# Nanobody substitutions against a DUF951 domain-containing protein

The target was a DUF951 domain-containing protein from a Chloroflexota bacterium.

Target sequence: MPHESRKDRRRDLPKDRPKDREVVPFEVGDTVVLRKPHPCGSSEWKVYRIGADIGLLCSGCRRRVMLERPIVQRRMKSRTPVKS

Starting nanobody, numbered sequentially rather than by an antibody scheme: EVQLVESGGGLVQAGDSLRLSCTASGRTSSIYNVAWFRQAPGKEREFVSVIRWRSGFTDYADSVRGRFSISADSAKNTVYLQMNSLKPEDTAVYYCAVGLSSFLYDEPSPSDYDHWGQGTQVTVSS

Here is the predicted structure of the unmutated complex.
Amino acid sequence: MPHESRKDRRRDLPKDRPKDREVVPFEVGDTVVLRKPHPCGSSEWKVYRIGADIGLLCSGCRRRVMLERPIVQRRMKSRTPVKS
Amino acid sequence: EVQLVESGGGLVQAGDSLRLSCTASGRTSSIYNVAWFRQAPGKEREFVSVIRWRSGFTDYADSVRGRFSISADSAKNTVYLQMNSLKPEDTAVYYCAVGLSSFLYDEPSPSDYDHWGQGTQVTVSS
């Protein structure tokens, strides 16, 4: 990946993930793994709401959060679509 | 560090309105959201309302939805809670709190918030 643009003062910006410039087609029911775990220890989330914020249900503790879409995309390690 | 000062509390009668203010100072650029909590005598501190600092997204506890309105004036680093149709059960100390996390919880608890004001008393008499 020779084209990685350098911006090291960005908080929590992962370096080797799907680019922020690409739109991710989140759907309700998708499973998302984020790079940083929730304080309960789990990194796995189920999408329950789509919009400017993405609604995420923690698989470990079942707490529901809203997280801004650009942040979800930057922190996402993987996404398993609800549709095969 | 972030400091918070609440103001606007007082003694009012049922049916009255009151507006609380919460002014933030210090490292305010780190704030993601601002919430109001309240604590009635003998009860746990409970969530009232939240606003996302930059987007203006708002949410409310079911007990206040439709009666309370949260807003922000980012130029003044101030968040307001407009409380209409006040009831005796709204009597509590009201606290503002700031979240430095990008997560916004559907069922917020006090442990989800990082900095707190000292509170302002609201008393609603019959």
């Amino acid at each position: 990946m020779p084209h990685e643009s350098r911006k090291d003062r960005r908080r929590d910006l992962p370096k080797d993930r799907p680019k922020d410039r690409e739109v991710v087609p989140f759907e309700v029911g998708d499973t998302v793994v984020l790079r940083k775990p929730h304080p309960c220890g789990s990194s796995e989330w189920k999408v329950y709401r789509i919009g400017a914020d993405i609604g995420l249900l923690c698989s470990g503790c079942r707490r529901r959060v809203m997280l801004e879409r650009p942040i979800v995309q930057r922190r996402m390690k993987s996404r398993t679509p609800v549709k095969s | 560090e972030v400091q918070l000062v609440e103001s606007g509390g007082g003694l009012v009668q049922a049916g009255d309105s009151l507006r609380l203010s919460c002014t933030a100072s210090g490292r305010t650029s780190s704030i993601y959201n601002v919430a109001w909590f309240r604590q009635a005598p003998g009860k746990e501190r409970e969530f009232v309302s939240v606003i996302r600092w930059r987007s203006g997204f708002t949410d409310y506890a079911d007990s206040v939805r439709g009666r309370f309105s949260i807003s922000a004036d980012s130029a003044k680093n101030t968040v307001y809670l407009q409380m209409n149709s006040l009831k005796p059960e709204d009597t509590a100390v009201y606290y503002c709190a700031v979240g430095l996390s990008s997560f916004l919880y559907d069922e917020p608890s006090p442990s989800d918030y990082d900095h707190w004001g000292q509170g302002t008393q609201v008393t609603v008499s019959s």

All structures and binding outcomes described here were computed predictions, not measurements.

## 1. Leucine 104 to aspartate

Changing the binder's leucine 104 to aspartate, in CDR3, was strongly disfavored by the calculation. Leu104 had made a backbone-to-backbone hydrogen bond with target Met66, whereas the mutant could not be placed reliably on the target. Aspartate has the same backbone groups, so the cost probably came from putting a charge in a sheltered spot or disturbing the loop. The starting design remained the parent, the best design so far, on which each substitution was made.

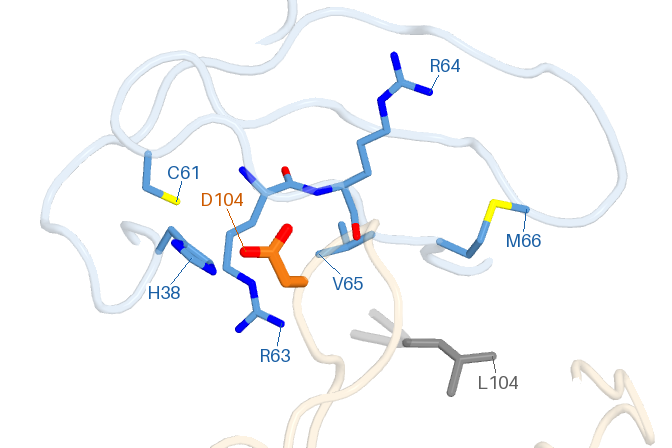
Leucine 104 to aspartate, overlaid on the parent's pose near target Arg64, Val65 and Met66, with the old side chain gray, the new one orange and target residues blue. These views use one predicted model apiece and draw its polar contacts as dashes; the text counts only contacts that most of the models share.

## 2. Serine 109 to tyrosine

The calculation favored serine 109 to tyrosine, also in the binder's CDR3. Serine had only grazed target Arg63, while tyrosine rested against it. The longer side chain plausibly helped by reaching the arginine and offering it a broad surface. This mutant became the parent.

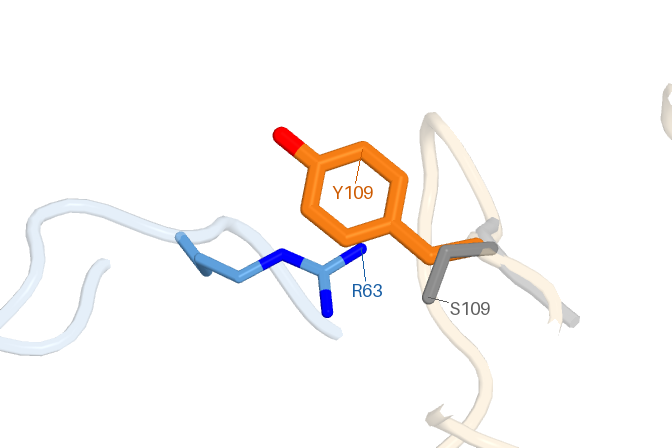
Serine 109 to tyrosine, beside target Arg63.

## 3. Tyrosine 105 to tryptophan

Tyrosine 105 to tryptophan, in CDR3, was heavily disfavored. Tyrosine had lain against target His38, Arg63 and Val65 and hydrogen-bonded to His38. Tryptophan touched the same residues but lost the bond, suggesting that an aromatic ring alone was insufficient without a well-placed polar group.

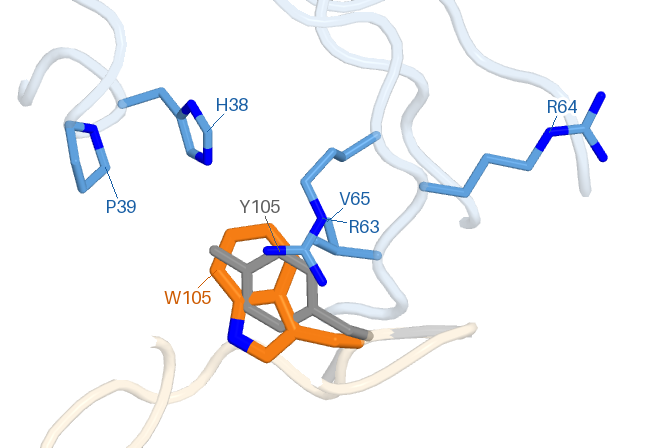
Tyrosine 105 to tryptophan, among target His38, Arg63 and Val65.

## 4. Phenylalanine 103 to glycine

The calculation strongly disfavored phenylalanine 103 to glycine. In the parent, this CDR3 ring sat against a largely hydrophobic patch formed by target Leu34, His38, Trp45, Val65 and Leu67. The mutant had no dependable placement, probably because removing the side chain left the patch uncovered and loosened the loop.

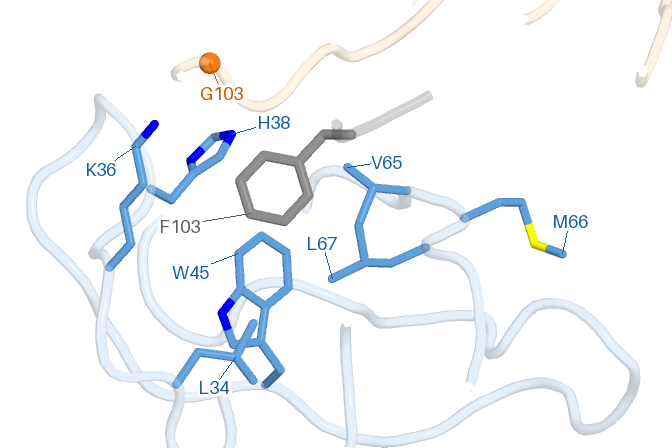
Phenylalanine 103 to glycine, overlaid on the parent's pose near target Leu34, Trp45, Val65 and Leu67.

## 5. Phenylalanine 103 to tryptophan

Phenylalanine 103 to tryptophan was disfavored by a wide margin. Tryptophan kept the old contacts and also reached target Pro39, while binder Ser55 gained a hydrogen bond to target Glu68. These gains did not explain the result. The larger ring may have been an awkward fit, since touching more of a target need not mean fitting it better.

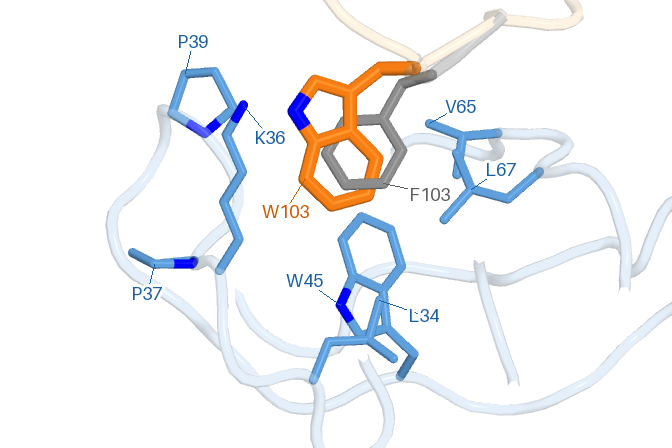
Phenylalanine 103 to tryptophan, near target Pro39, Trp45, Val65 and Leu67.

## 6. Arginine 52 to leucine

In the binder's CDR2, arginine 52 to leucine was strongly disfavored. Arginine had formed salt bridges with target Asp53 and Glu68, leaned against Glu68 and hydrogen-bonded to the backbone of Met66. Leucine made no lasting contact. Being shorter and nonpolar, it presumably had little to offer this acidic site.

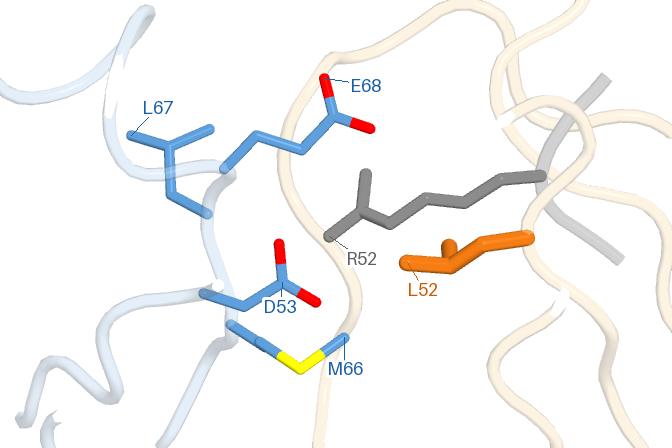
Arginine 52 to leucine, facing target Asp53, Met66 and Glu68.

## 7. Tyrosine 109 to glutamate

The calculation had no clear preference when tyrosine 109 was changed to glutamate. Glutamate still lay against target Arg63 and added a salt bridge to it. Charge pairing may have compensated for the lost ring, suggesting that reaching Arg63 mattered more than being aromatic. The parent kept Tyr109.

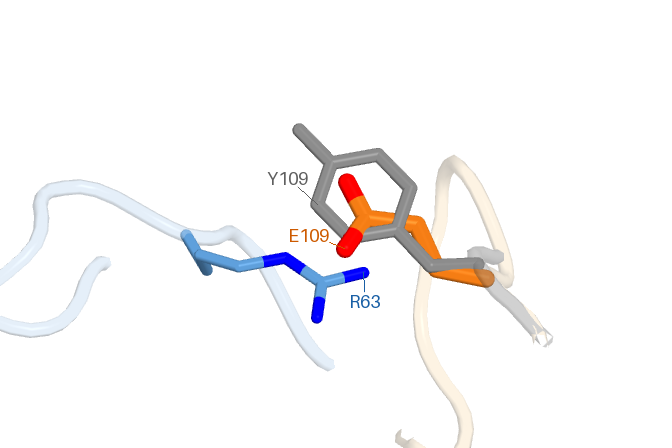
Tyrosine 109 to glutamate, beside target Arg63.

## 8. Tyrosine 105 to leucine

Tyrosine 105 to leucine was sharply disfavored by the calculation. No reliable complex emerged, so the new contacts could not be interpreted. Leucine lacks both a hydroxyl to bond with target His38 and a flat ring to lie against Arg63 and Val65, and either loss could have contributed.

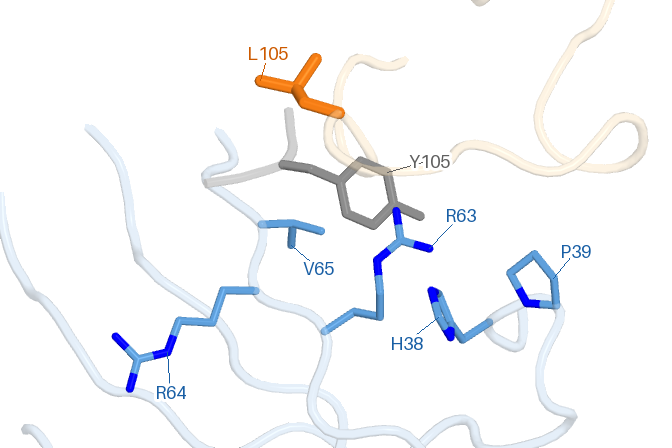
Tyrosine 105 to leucine, near target His38, Arg63 and Val65.

## 9. Phenylalanine 103 to aspartate

The calculation heavily disfavored phenylalanine 103 to aspartate. Aspartate still touched target Val65 and Leu67 and formed a salt bridge with Arg75, but no longer reached Leu34, His38 or Trp45. Elsewhere, binder Phe57 came against target Met66, while hydrogen bonds from binder Ser102 to target Arg75 and binder Asp106 to target Tyr48 disappeared. The salt bridge apparently could not repay the cost of a charge on a hydrophobic surface and the accompanying rearrangement.

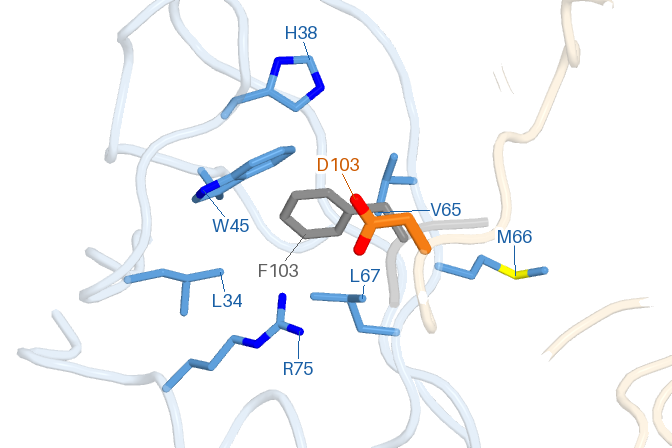
Phenylalanine 103 to aspartate, near target Val65, Leu67 and Arg75.

## 10. Arginine 52 to serine

Arginine 52 to serine was disfavored. Serine only brushed target Glu68, losing the salt bridges and the bond to the Met66 backbone, and binder Asp106 lost its hydrogen bond to target Tyr48. Polarity seemed inadequate without arginine's length and charge. The contacts did not reveal why serine cost less than leucine.

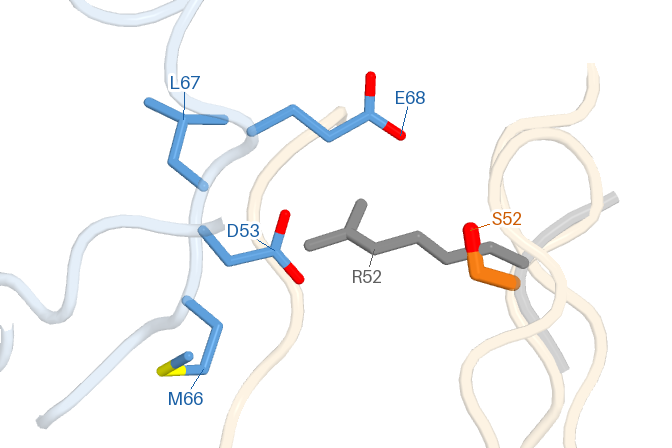
Arginine 52 to serine, facing target Asp53, Met66 and Glu68.

## 11. Tyrosine 105 to isoleucine

Tyrosine 105 to isoleucine was strongly disfavored. As with leucine, the binder's position on the target became uncertain. A branched hydrocarbon cannot hydrogen-bond to target His38, and the result suggested again that this partly polar site needed more than hydrophobic bulk.

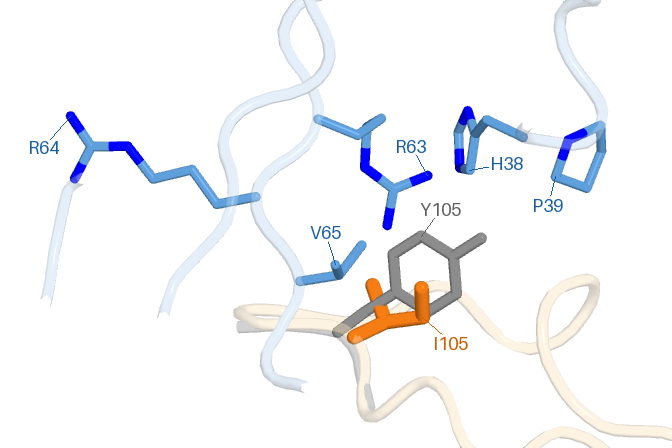
Tyrosine 105 to isoleucine, near target His38, Arg63 and Val65.

## 12. Phenylalanine 103 to leucine

Phenylalanine 103 to leucine was favored by the calculation. Leucine stayed against target Val65 and Leu67 but gave up Leu34, His38 and Trp45, so the gain did not come from wider contact. Alongside the glycine, tryptophan and aspartate mutants, it suggested that a medium-sized hydrophobic side chain sat most comfortably here. This mutant, carrying Leu103 and Tyr109, became the parent.

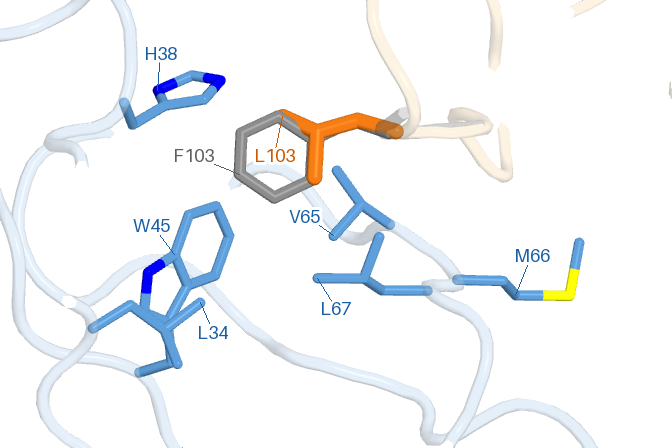
Phenylalanine 103 to leucine, near target Trp45, Val65 and Leu67.

## 13. Serine 102 to leucine

The calculation strongly disfavored serine 102 to leucine, in CDR3. Serine had hydrogen-bonded to Arg75 on a target helix, and the mutant had no trustworthy binding position. Leucine's side chain cannot make that bond, but its bulk may have mattered more, crowding the loop where it approached the helix.

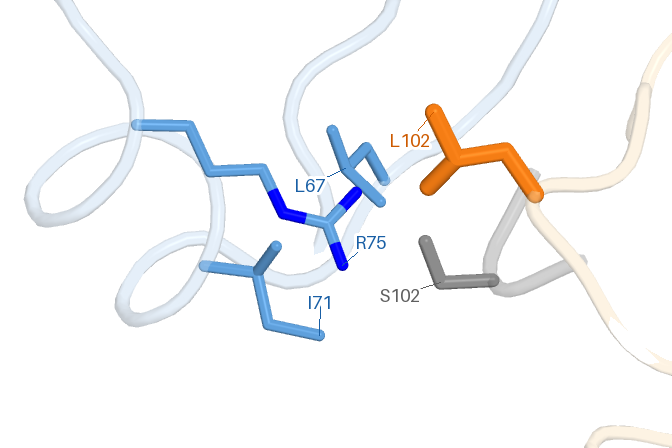
Serine 102 to leucine, overlaid on the parent's pose near target Leu67, Ile71 and Arg75.

## 14. Aspartate 106 to arginine

Aspartate 106 to arginine, in CDR3, was neither favored nor disfavored. Both residues lay against target Arg64 and made a backbone-to-backbone hydrogen bond with it. Arginine lost aspartate's hydrogen bond to target Tyr48 and gained contact with Met66. Tolerance of a charge reversal suggested that the backbone did much of the work here. The parent was unchanged.

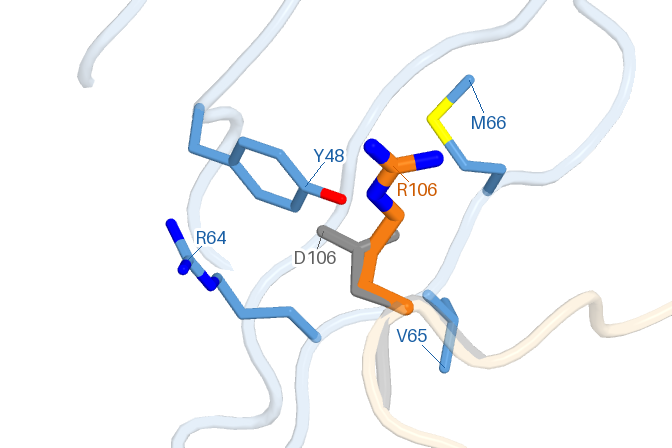
Aspartate 106 to arginine, near target Tyr48, Arg64 and Met66.

## 15. Tyrosine 105 to glutamate

Tyrosine 105 to glutamate was disfavored by a large margin. Glutamate hydrogen-bonded to target His38, touched Arg63 and formed a salt bridge with it, but no longer nestled against His38 or Val65. Tryptophan had kept that packing without the hydrogen bond, so the site appeared to need both, as tyrosine supplied.

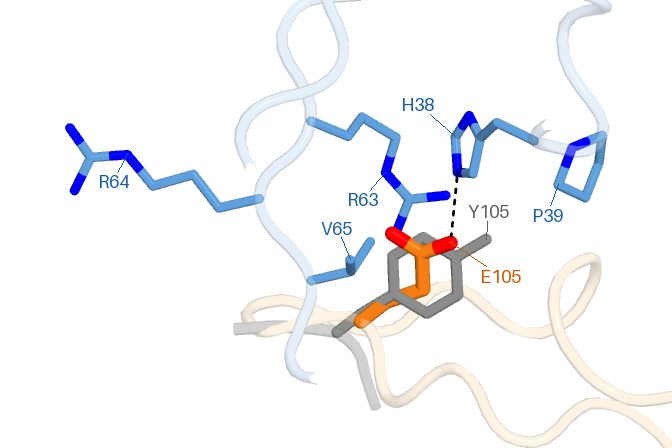
Tyrosine 105 to glutamate, among target His38, Arg63 and Val65.

## 16. Aspartate 59 to glycine

The calculation was essentially indifferent to aspartate 59 to glycine, in CDR2. Neither residue made persistent contact with the target, so removing the side chain probably cost the interface little. The parent kept Asp59.

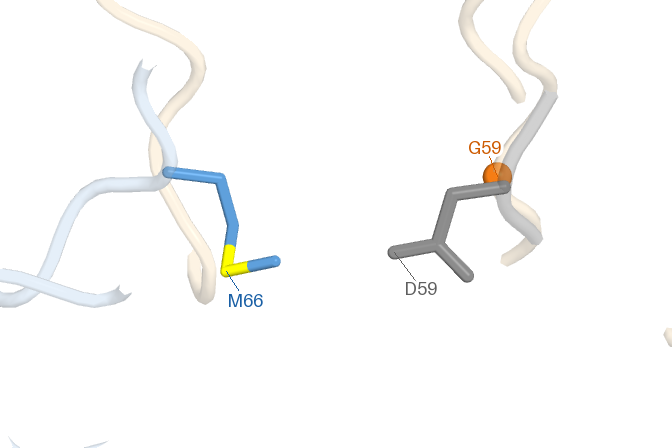
Aspartate 59 to glycine, shown with target Met66.

## 17. Arginine 52 to tyrosine

Arginine 52 to tyrosine was heavily disfavored by the calculation. The mutant could not be positioned with confidence. Tyrosine is large and can donate a hydrogen bond, but has no positive charge to pair with target Asp53 and Glu68. All the replacements tried here lacked that charge, making its loss a likely common cause.

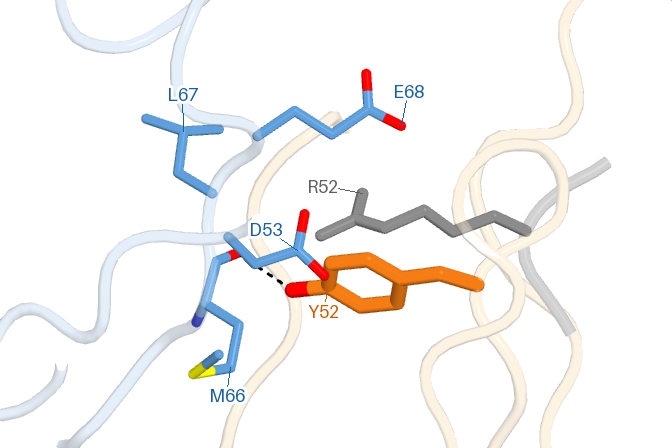
Arginine 52 to tyrosine, near target Asp53, Met66 and Glu68.

## 18. Aspartate 106 to asparagine

Aspartate 106 to asparagine came out about level with the parent. Asparagine preserved the hydrogen bond to target Tyr48, along with the backbone bond and packing at Arg64. Its amide has nearly the shape of aspartate's carboxylate, and the negative charge again seemed dispensable. Asp106 was retained.

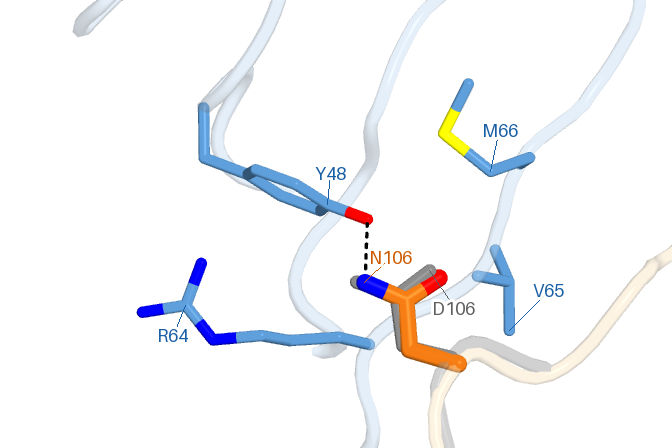
Aspartate 106 to asparagine, near target Tyr48 and Arg64.

## 19. Serine 102 to glycine

The calculation favored serine 102 to glycine. Glycine gave up the hydrogen bond to target Arg75 and only skimmed Met66 and Leu67. However, the backbone of binder Ser101 now bonded to Arg75, and binder Tyr32, in CDR1, settled against target Ile71. Removing the side chain may have given the loop room or flexibility to bring neighboring residues toward the helix, consistent with the leucine result. This substitution was kept.

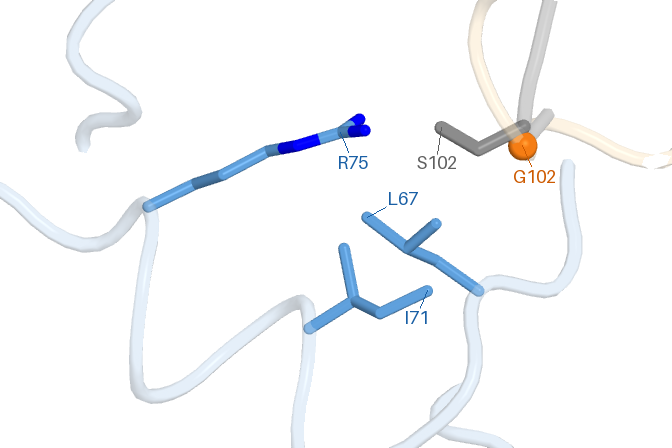
Serine 102 to glycine, near target Leu67, Ile71 and Arg75.

## The final design

The best design combined Gly102, Leu103 and Tyr109. The calculation strongly favored it over the starting nanobody and predicted its interface with confidence.

Final sequence: EVQLVESGGGLVQAGDSLRLSCTASGRTSSIYNVAWFRQAPGKEREFVSVIRWRSGFTDYADSVRGRFSISADSAKNTVYLQMNSLKPEDTAVYYCAVGLSGLLYDEPYPSDYDHWGQGTQVTVSS

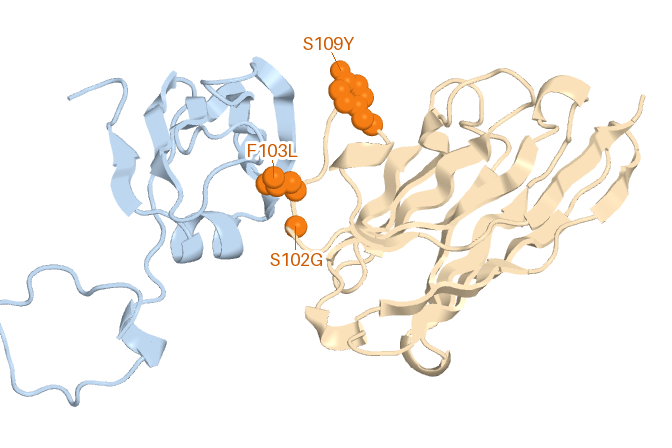
The final complex, with the target pale blue, the binder pale orange and side chains that differ from the start as orange spheres.

## What the predictions favored for this target

The predictions favored a CDR3 running along the target strand from Arg63 to Leu67, with binder Leu104 and Asp106 pairing their backbones with target Met66 and Arg64. Binder Arg52 supplied a long, positive side chain for target Asp53 and Glu68. Binder Tyr105 combined a hydrogen bond to target His38 with a ring against His38, Arg63 and Val65. No replacement tried at 52 or 105 was tolerated.

Against target Val65 and Leu67, a medium-sized hydrophobic residue, leucine, was preferred at binder position 103. Glycine was preferred at 102, with binder Tyr32 and Ser101 engaging target Arg75 and Tyr32 also covering Ile71. Position 109 benefited from a side chain long enough to reach target Arg63, tyrosine and glutamate doing about equally well. That arginine also met the backbone of binder Glu107 and formed a salt bridge with binder Asp112, though neither position was varied. Positions 59 and 106 tolerated the changes tried.

The predictions argued against bulk at 102, against glycine or tryptophan at 103, and against aspartate at 103 or 104. Above all, they favored side chains suited in size and chemistry to each site, and did not reward new salt bridges gained at the expense of hydrophobic packing at 103 or 105.